Mutating a nanobody against a RelE/ParE family toxin

The target is a toxin of the RelE/ParE family, from a type II toxin-antitoxin system of Candidatus Micrarchaeota. Its binding site spans a helical face, the N-terminal loop and a loop rich in lysine and histidine.

The target sequence, possibly one domain of the protein: MSNSNLSIFEIKQVDEIEKDFKKIHVQGFGEDFERFLKALPGMLEEKEFYRYQGFVEISGLGKVVGNVYKARKVHCKSLHCKDKFRVIFQVFNKKVRVIEVYYKGNRENEDRQRILKYCQTPP

The starting binder, a 117-residue nanobody: QVQLQESGGGLVQAGGSLRLSCAASGSNISNYVMGWYRQAPGKQRELVAVIYKKYASYADSVKGRFTISRDNAKNTVYLQMDSLRPEDTAVYYCNAYKDFFGGPDYWGQGTQVTVSS

Backbone model:
Amino acid sequence: MSNSNLSIFEIKQVDEIEKDFKKIHVQGFGEDFERFLKALPGMLEEKEFYRYQGFVEISGLGKVVGNVYKARKVHCKSLHCKDKFRVIFQVFNKKVRVIEVYYKGNRENEDRQRILKYCQTPP
Amino acid sequence: QVQLQESGGGLVQAGGSLRLSCAASGSNISNYVMGWYRQAPGKQRELVAVIYKKYASYADSVKGRFTISRDNAKNTVYLQMDSLRPEDTAVYYCNAYKDFFGGPDYWGQGTQVTVSS
């Protein structure tokens, strides 16, 4: 009866995620992104998840609610996407807002204006 | 390097149950993200369930019917499949990777599940 627990983290995505996804033309990325979203709540239940090599907190954002993270090493099975996907998300009070997904081939860094647009309010 | 071996597949009638096992060797999987995937003929492979530590997540199509679990002492992950439907017919694959840090994916060879009406 105690073999597994459902996470209490709620995950929402901003409207722009659909457009972000359409810009990513890597076969199999949908499966990799879904896997990331399904595993993320369990990772967040671990107290020190932010110390994992692939997660970094984005600093210098001013007045944001909670914490904003970049997942730098979203695992991707295709050789063409290895280590090139990034997911930006906000965490506060067991709620997650997924802000952006991007492929480093298309842009170098996260959209800080979008982060500020969404992350000054709770997810 | 991790090696994964699935077992427990077979033929079962709709409404029945099966339990799949994925035995791992080569490394301790307690800190791995473990998952079950399935692929029916002519369809894209889809994620069924994921477990990290004690926390499980499921595809909507199987939620409430399937349960993923792990036994770290046996280095094994299970998928309990209840209330099976013909559309659950597929080859089921076990997958392992160590967190999100770009390490290799490990896959089993798959086990066939066939649900007859």
């Amino acid at each position: 009866m105690s073999n597994s627990n459902l996470s209490i983290f709620e995950i929402k995505q901003v409207d722009e995620i659909e457009k972000d996804f359409k810009k990513i033309h890597v076969q199999g990325f949908g499966e990799d992104f879904e896997r990331f979203l399904k595993a993320l709540p369990g990772m967040l239940e671990e107290k020190e998840f932010y110390r994992y090599q692939g997660f970094v907190e984005i600093s210098g954002l001013g007045k944001v609610v909670g914490n904003v993270y970049k997942a730098r090493k979203v695992h991707c099975k295709s050789l063409h996407c290895k280590d090139k996907f990034r997911v930006i998300f906000q965490v506060f009070n067991k709620k997650v807002r997924v802000i952006e997904v991007y492929y480093k081939g298309n842009r170098e860094n996260e959209d800080r204006q979008r982060i500020l647009k969404y992350c000054q309010t709770p997810p | 390097q991790v090696q994964l071996q699935e077992s427990g597949g077979g033929l079962v009638q709709a409404g029945g149950s099966l339990r799949l096992s994925c035995a791992a060797s080569g490394s301790n999987i307690s800190n791995y993200v473990m998952g079950w995937y399935r692929q029916a003929p002519g369809k894209q492979r889809e994620l069924v369930a994921v477990i990290y530590k004690k926390y499980a997540s499921y595809a909507d199509s199987v939620k409430g019917r399937f349960t993923i679990s792990r036994d770290n002492a046996k280095n094994t992950v299970y998928l309990q499949m209840d209330s099976l439907r013909p559309e659950d017919t597929a080859v089921y694959y076990c997958n392992a990777y160590k967190d999100f840090f770009g390490g290799p994916d490990y896959w089993g060879q798959g086990t066939q599940v066939t649900v007859s009406s």

Numbering is sequential along each chain and follows no antibody scheme. All structures and binding outcomes here are computed, and none has been measured. Each mutant is made from the reference, the best design so far, and compared with it. Because mutations come in groups, an outcome belongs to the whole group.

The starting binder is the first reference. Its CDR2 lies along target K38 to E46 and reaches the N-terminal loop, its CDR3 meets target R35 and H75, and its framework R45 forms a salt bridge with target E31.

It is through K to R at position 53 and D to R at position 99 that the binder is first modified, and its predicted affinity falls sharply. In the reference, K53 rests against target E46 and D99 grazes target M43. The mutant cannot be placed reliably on the target, so no contacts explain the loss.

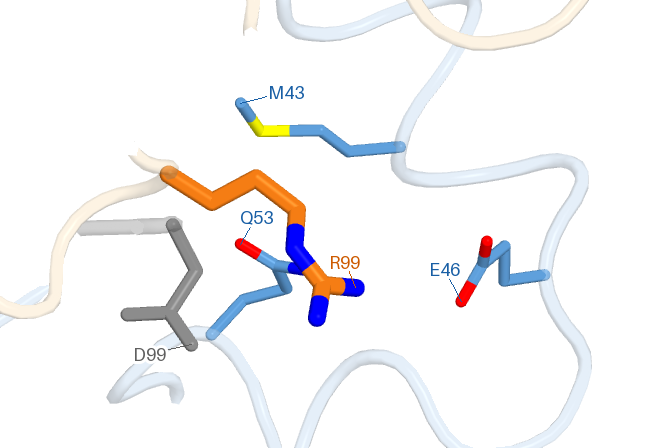
D to R at position 99 near target M43, E46 and Q53, with the old side chain gray, the new one orange and target residues blue. Only one of the repeated predictions is pictured each time, with dashes for its possible hydrogen bonds; only those that persist from model to model count as bonds in the text.

Basically, Y to L at position 97 and G to Y at position 102 push predicted binding upward. In CDR3, L97 keeps the tyrosine's contacts with target R35 and H75, suggesting that an aromatic ring is dispensable there. Y102 reaches target K73, whose long aliphatic stem suits a ring, whereas glycine had no side chain to offer. Both mutations enter the reference.

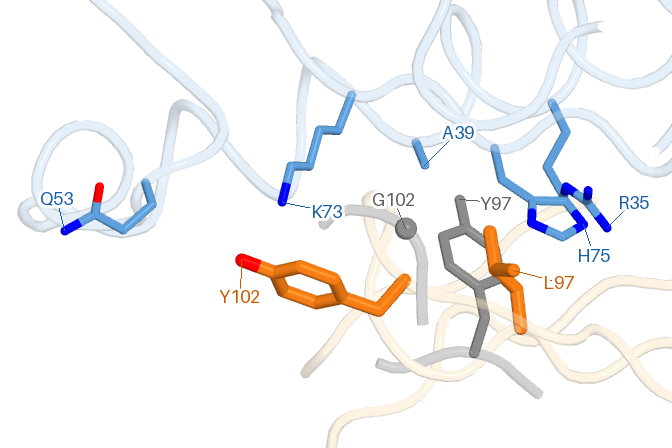
Y to L at position 97 and G to Y at position 102, with target R35, K73 and H75.

With S to T at position 57, F to D at position 101, G to L at position 103 and P to S at position 104 in place, predicted binding rises. T57 retains the hydrogen bond to the backbone of target K38 and adds contact with target P41. D101 gives up the ring's packing on target G54 and F55 for salt bridges with target K73 and K82, a plausible gain from matching charges. L103 lies against target C81 and K82, and its backbone hydrogen-bonds to target H75. S104, like the proline, contributes little contact, and Y102 leaves target K73. All four mutations are carried forward.

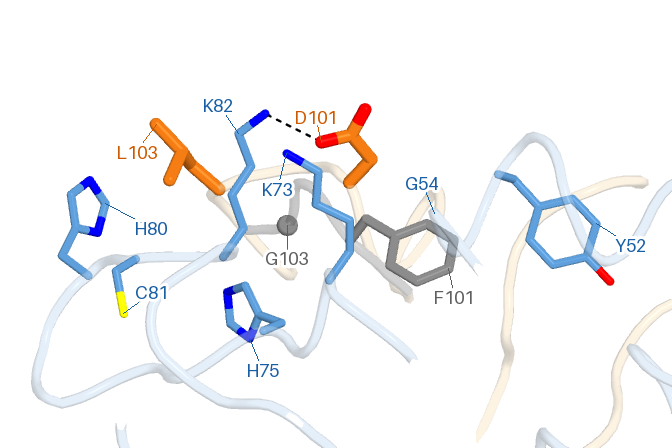
F to D at position 101 and G to L at position 103, with target K73, H75, C81 and K82.

The binder is next modified through F to M at position 100 and D to F at position 101, and its predicted affinity falls. F100 sits among target R35, F36, A39, M43 and K73, and methionine retains only F36 and M43, though it adds a backbone hydrogen bond with target H75. F101 returns to target G54 and F55 at the cost of both salt bridges. The reference stands.

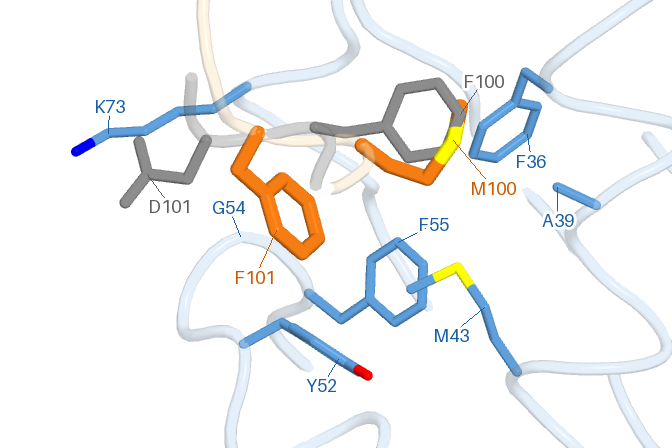
F to M at position 100 and D to F at position 101, with target F36, M43, F55 and K73.

Together, K to R at position 53 and D to F at position 101 push modelled binding far downward. R53 gains a salt bridge with target E46, but F101 again cannot pair with the two target lysines. One new charge pair apparently fails to offset the losses in CDR3, and neither mutation is kept.

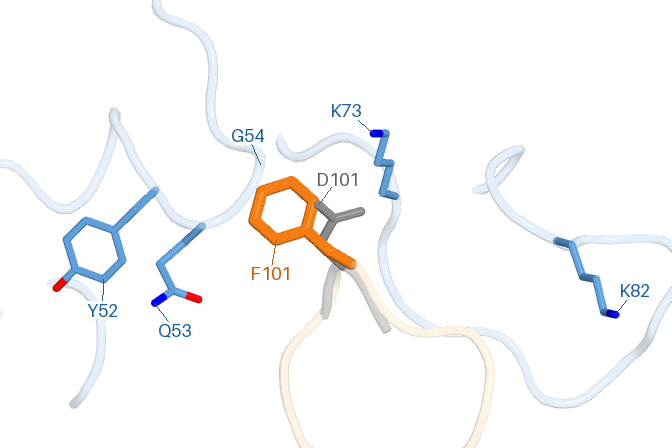
D to F at position 101, with target Y52, Q53, G54, K73 and K82.

With T to L at position 57, Y to T at position 58, A to I at position 59 and Y to R at position 102 in place, predicted binding falls steeply. No dependable complex emerges. Of the four original residues, only T57 is well engaged, and leucine lacks a hydroxyl to bond with the backbone of target K38. That may matter, but the cause is unresolved and the mutant is dropped.

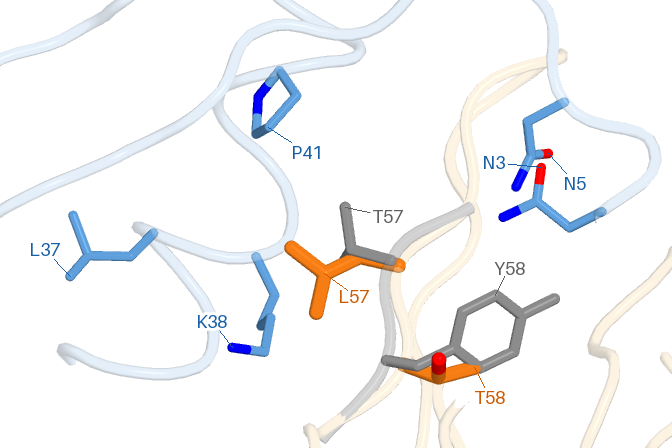
T to L at position 57 and Y to T at position 58, laid onto the reference pose near target K38 and P41.

Through D to L at position 101 and S to G at position 104, the binder's computed affinity falls. L101 still touches target K73 but forms no salt bridges, and L103 loses its hydrogen bond to target H75. Since S104 makes so little contact, the missing charge is the likelier cause, although glycine could also loosen the loop. The reference is unchanged.

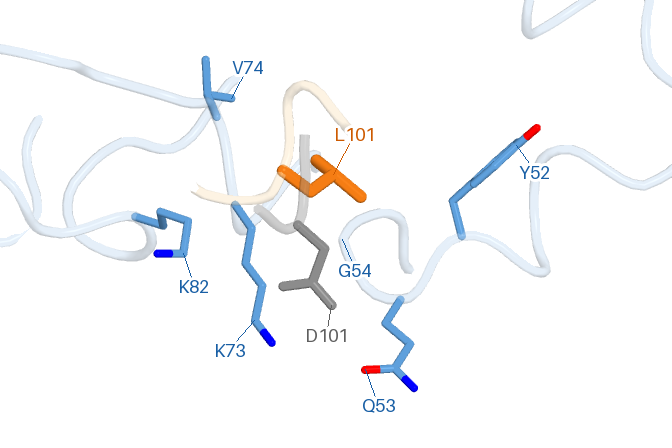
D to L at position 101, with target K73, V74 and K82.

Basically, Y to L at position 52, K to V at position 53, N to W at position 95 and D to T at position 101 push predicted binding far downward. The model finds no convincing placement. The replaced residues supply packing on target G42, M43 and E46, a hydrogen bond to target R35 and two salt bridges, too much to assign blame. None of these mutations is kept.

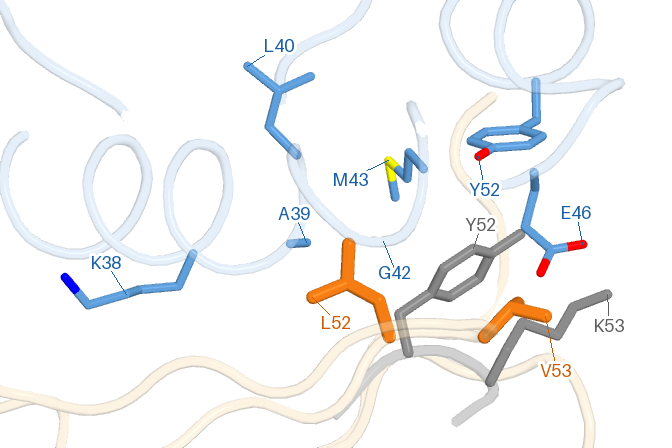
Y to L at position 52 and K to V at position 53, laid onto the reference pose near target G42, M43 and E46.

With L to M at position 97 and L to Y at position 103 in place, expected binding drops sharply. M97 keeps target R35 but loses H75. Y103 only brushes target H80, giving up leucine's hold on H75, C81 and K82, and binder D101 separates from target K73. The larger ring may fit this loop poorly. Both leucines stay.

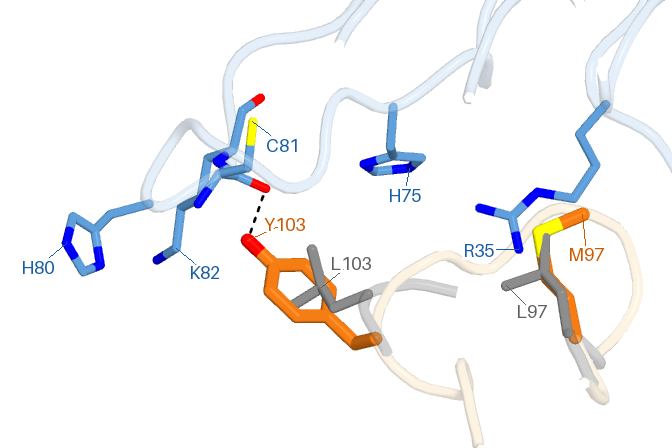
L to Y at position 103 and L to M at position 97, with target R35, H75, C81 and K82.

It is through Y to H at position 55 and D to E at position 105 that the binder is modified next, and its predicted affinity falls a long way. H55 keeps target G42 and E45 but loses E46. E105 preserves the salt bridges with target R35 and K77 and now presses on target H75, while binder L103 loses its hydrogen bond to that histidine. These modest changes hardly explain so large a drop. The reference holds.

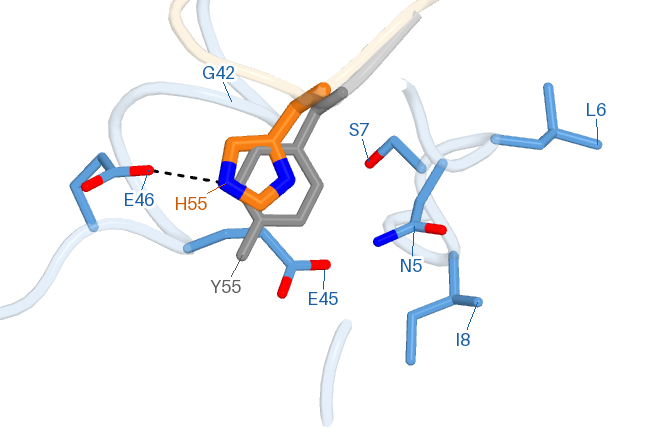
Y to H at position 55, with target G42, E45 and E46.

Taken together, Y to D at position 55 and S to I at position 104 push computed binding far downward. The mutant has no trustworthy bound structure. Y55 lies against target E45 and E46, so an aspartate there could be repelled, though the bulkier I104 may also contribute. Neither is retained.

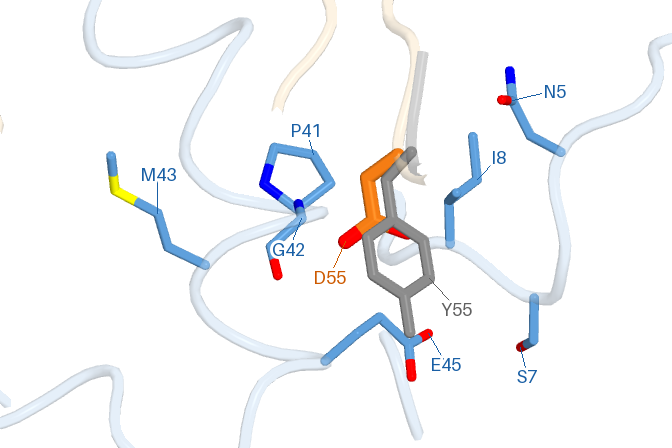
Y to D at position 55, laid onto the reference pose near target P41, G42 and E45.

With A to S at position 56, T to Q at position 57, F to W at position 100 and D to E at position 101 in place, predicted binding falls heavily. S56 makes a backbone hydrogen bond with target N5, but Q57 loses the bond to target K38. W100 leaves the patch around target F36, A39 and M43, perhaps because it is too large. E101 forms neither salt bridge despite its charge, so placement seems to matter too. The mutant is set aside.

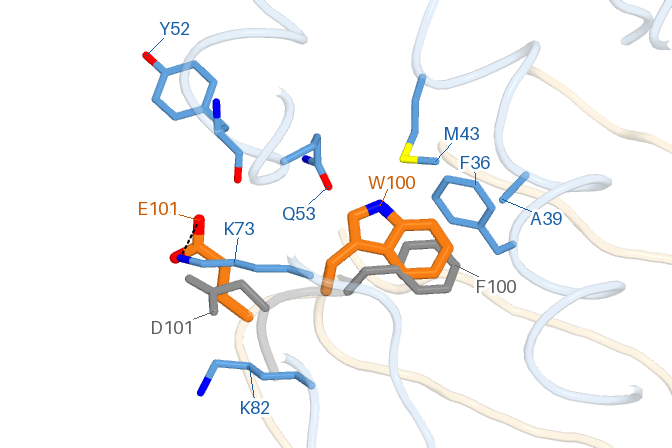
F to W at position 100 and D to E at position 101, with target F36, M43, K73 and K82.

The binder is modified through K to R at position 53 and Y to I at position 55, and its predicted affinity rises. R53 moves from target E46 to G42. I55 also leaves E46, keeps G42 and E45, and adds target S7 and P41, while binder A56 gains a backbone hydrogen bond with S7. A branched hydrophobic side chain may help seat CDR2 between the helix and the N-terminal loop, though neither mutation is tested alone. Both join the reference.

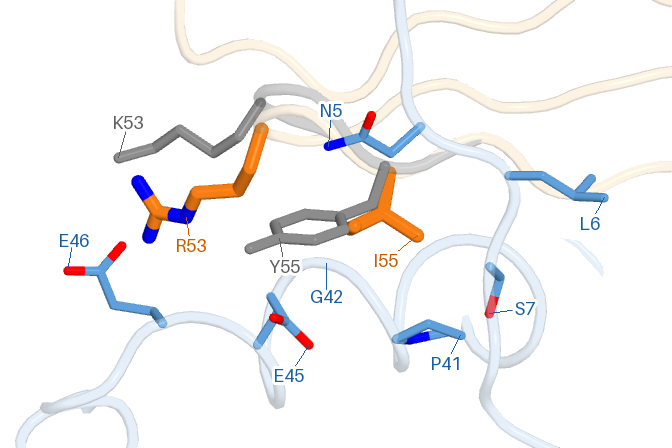
Y to I at position 55 and K to R at position 53, with target S7, P41, G42 and E45.

Basically, V to D at position 50 and Y to F at position 52 push modelled binding steeply downward. No reliable complex is obtained. V50 covers target K38 and A39, and binder Y52 covers target A39, G42 and M43. Burying a charge on this largely nonpolar surface could be costly, but the lost hydroxyl cannot be ruled out. The reference remains.

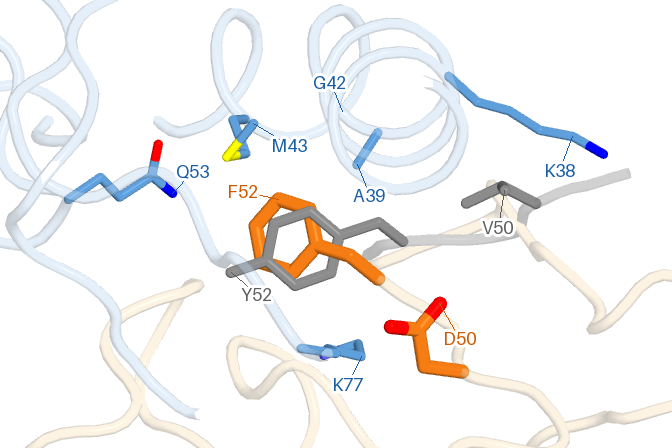
Y to F at position 52 and V to D at position 50, with target K38, A39, G42 and M43.

With T to N at position 57 and D to K at position 101 in place, predicted binding falls sharply. N57 keeps the hydrogen bond to target K38 but loses P41. K101 replaces two salt bridges with a positive charge near target K73, which probably repels it, and binder L103 slips off target H80 and C81. Neither mutation is adopted.

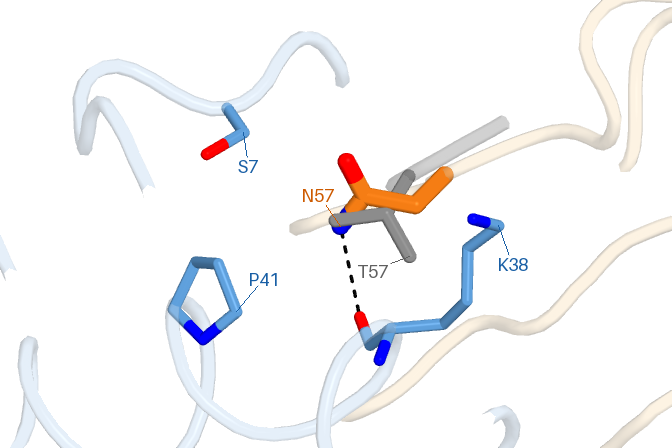
T to N at position 57, with target S7, K38 and P41.

Through F to Y at position 100 and D to E at position 105, the binder's expected affinity falls. E105 again preserves both salt bridges. Y100, however, abandons all of phenylalanine's partners and rests on target Y52, suggesting that the nonpolar patch accommodates a hydroxyl poorly. The reference is kept.

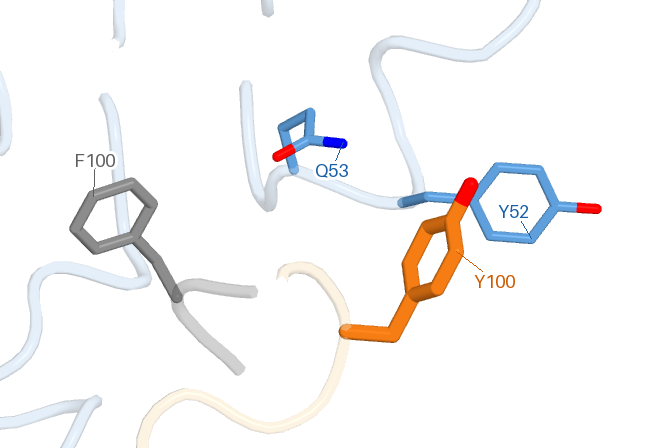
F to Y at position 100, with the old binder laid onto the new pose near target Y52 and Q53.

In combination, V to M at position 50, A to L at position 56, N to Q at position 95 and F to L at position 100 push predicted binding far downward. The whole binder shifts. M50 trades target A39 for P41, L56 moves its backbone pairing from target N5 and S7 to S7 and F9, and Q95 bonds to target K38 instead of R35. L100 slides away from target R35 and F36 toward E46. The new contacts apparently do not replace the old ones, and the mutant is discarded.

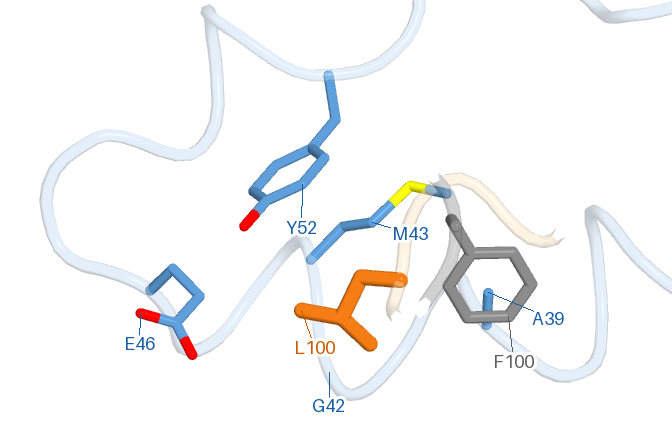
F to L at position 100, with the old binder laid onto the new pose near target A39, M43 and E46.

The best design is therefore the reference carrying R53, I55, T57, L97, D101, Y102, L103 and S104. Its interface is modelled with confidence, and it is predicted to bind far better than the starting nanobody.

Its sequence: QVQLQESGGGLVQAGGSLRLSCAASGSNISNYVMGWYRQAPGKQRELVAVIYRKIATYADSVKGRFTISRDNAKNTVYLQMDSLRPEDTAVYYCNALKDFDYLSDYWGQGTQVTVSS

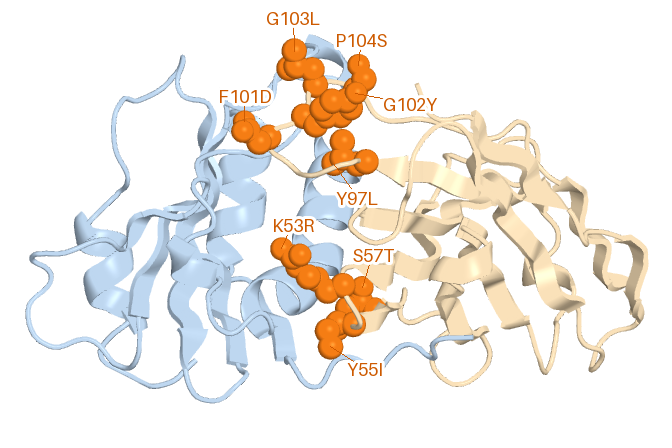
The final complex, with the target pale blue, the binder pale orange and side chains that differ from the start as orange spheres.

Although no mutation is tested singly, the predictions favor a hydrophobic center with well-placed charges around it. On the target's helical face, they favor binder V50 and Y52 over A39 and its neighbors, F100 against F36 and M43, a branched nonpolar I55 by P41 and G42, and T57, which both hydrogen-bonds to K38 and touches P41. Backbone hydrogen bonds from binder K54 and A56 hold the N-terminal loop.

For the target's basic residues, the predictions favor short acidic side chains, with binder D101 facing K73 and K82 and binder D105 facing R35 and K77. Binder N95 adds a hydrogen bond to target R35, binder R45 pairs with target E31, and leucines at 97 and 103 cover the region around target H75 and C81.

The predictions argue against removing or reversing the charge at binder position 101, lengthening either aspartate, replacing F100 even with a similar residue, putting a large ring at 103, or placing an acid at 50 or 55.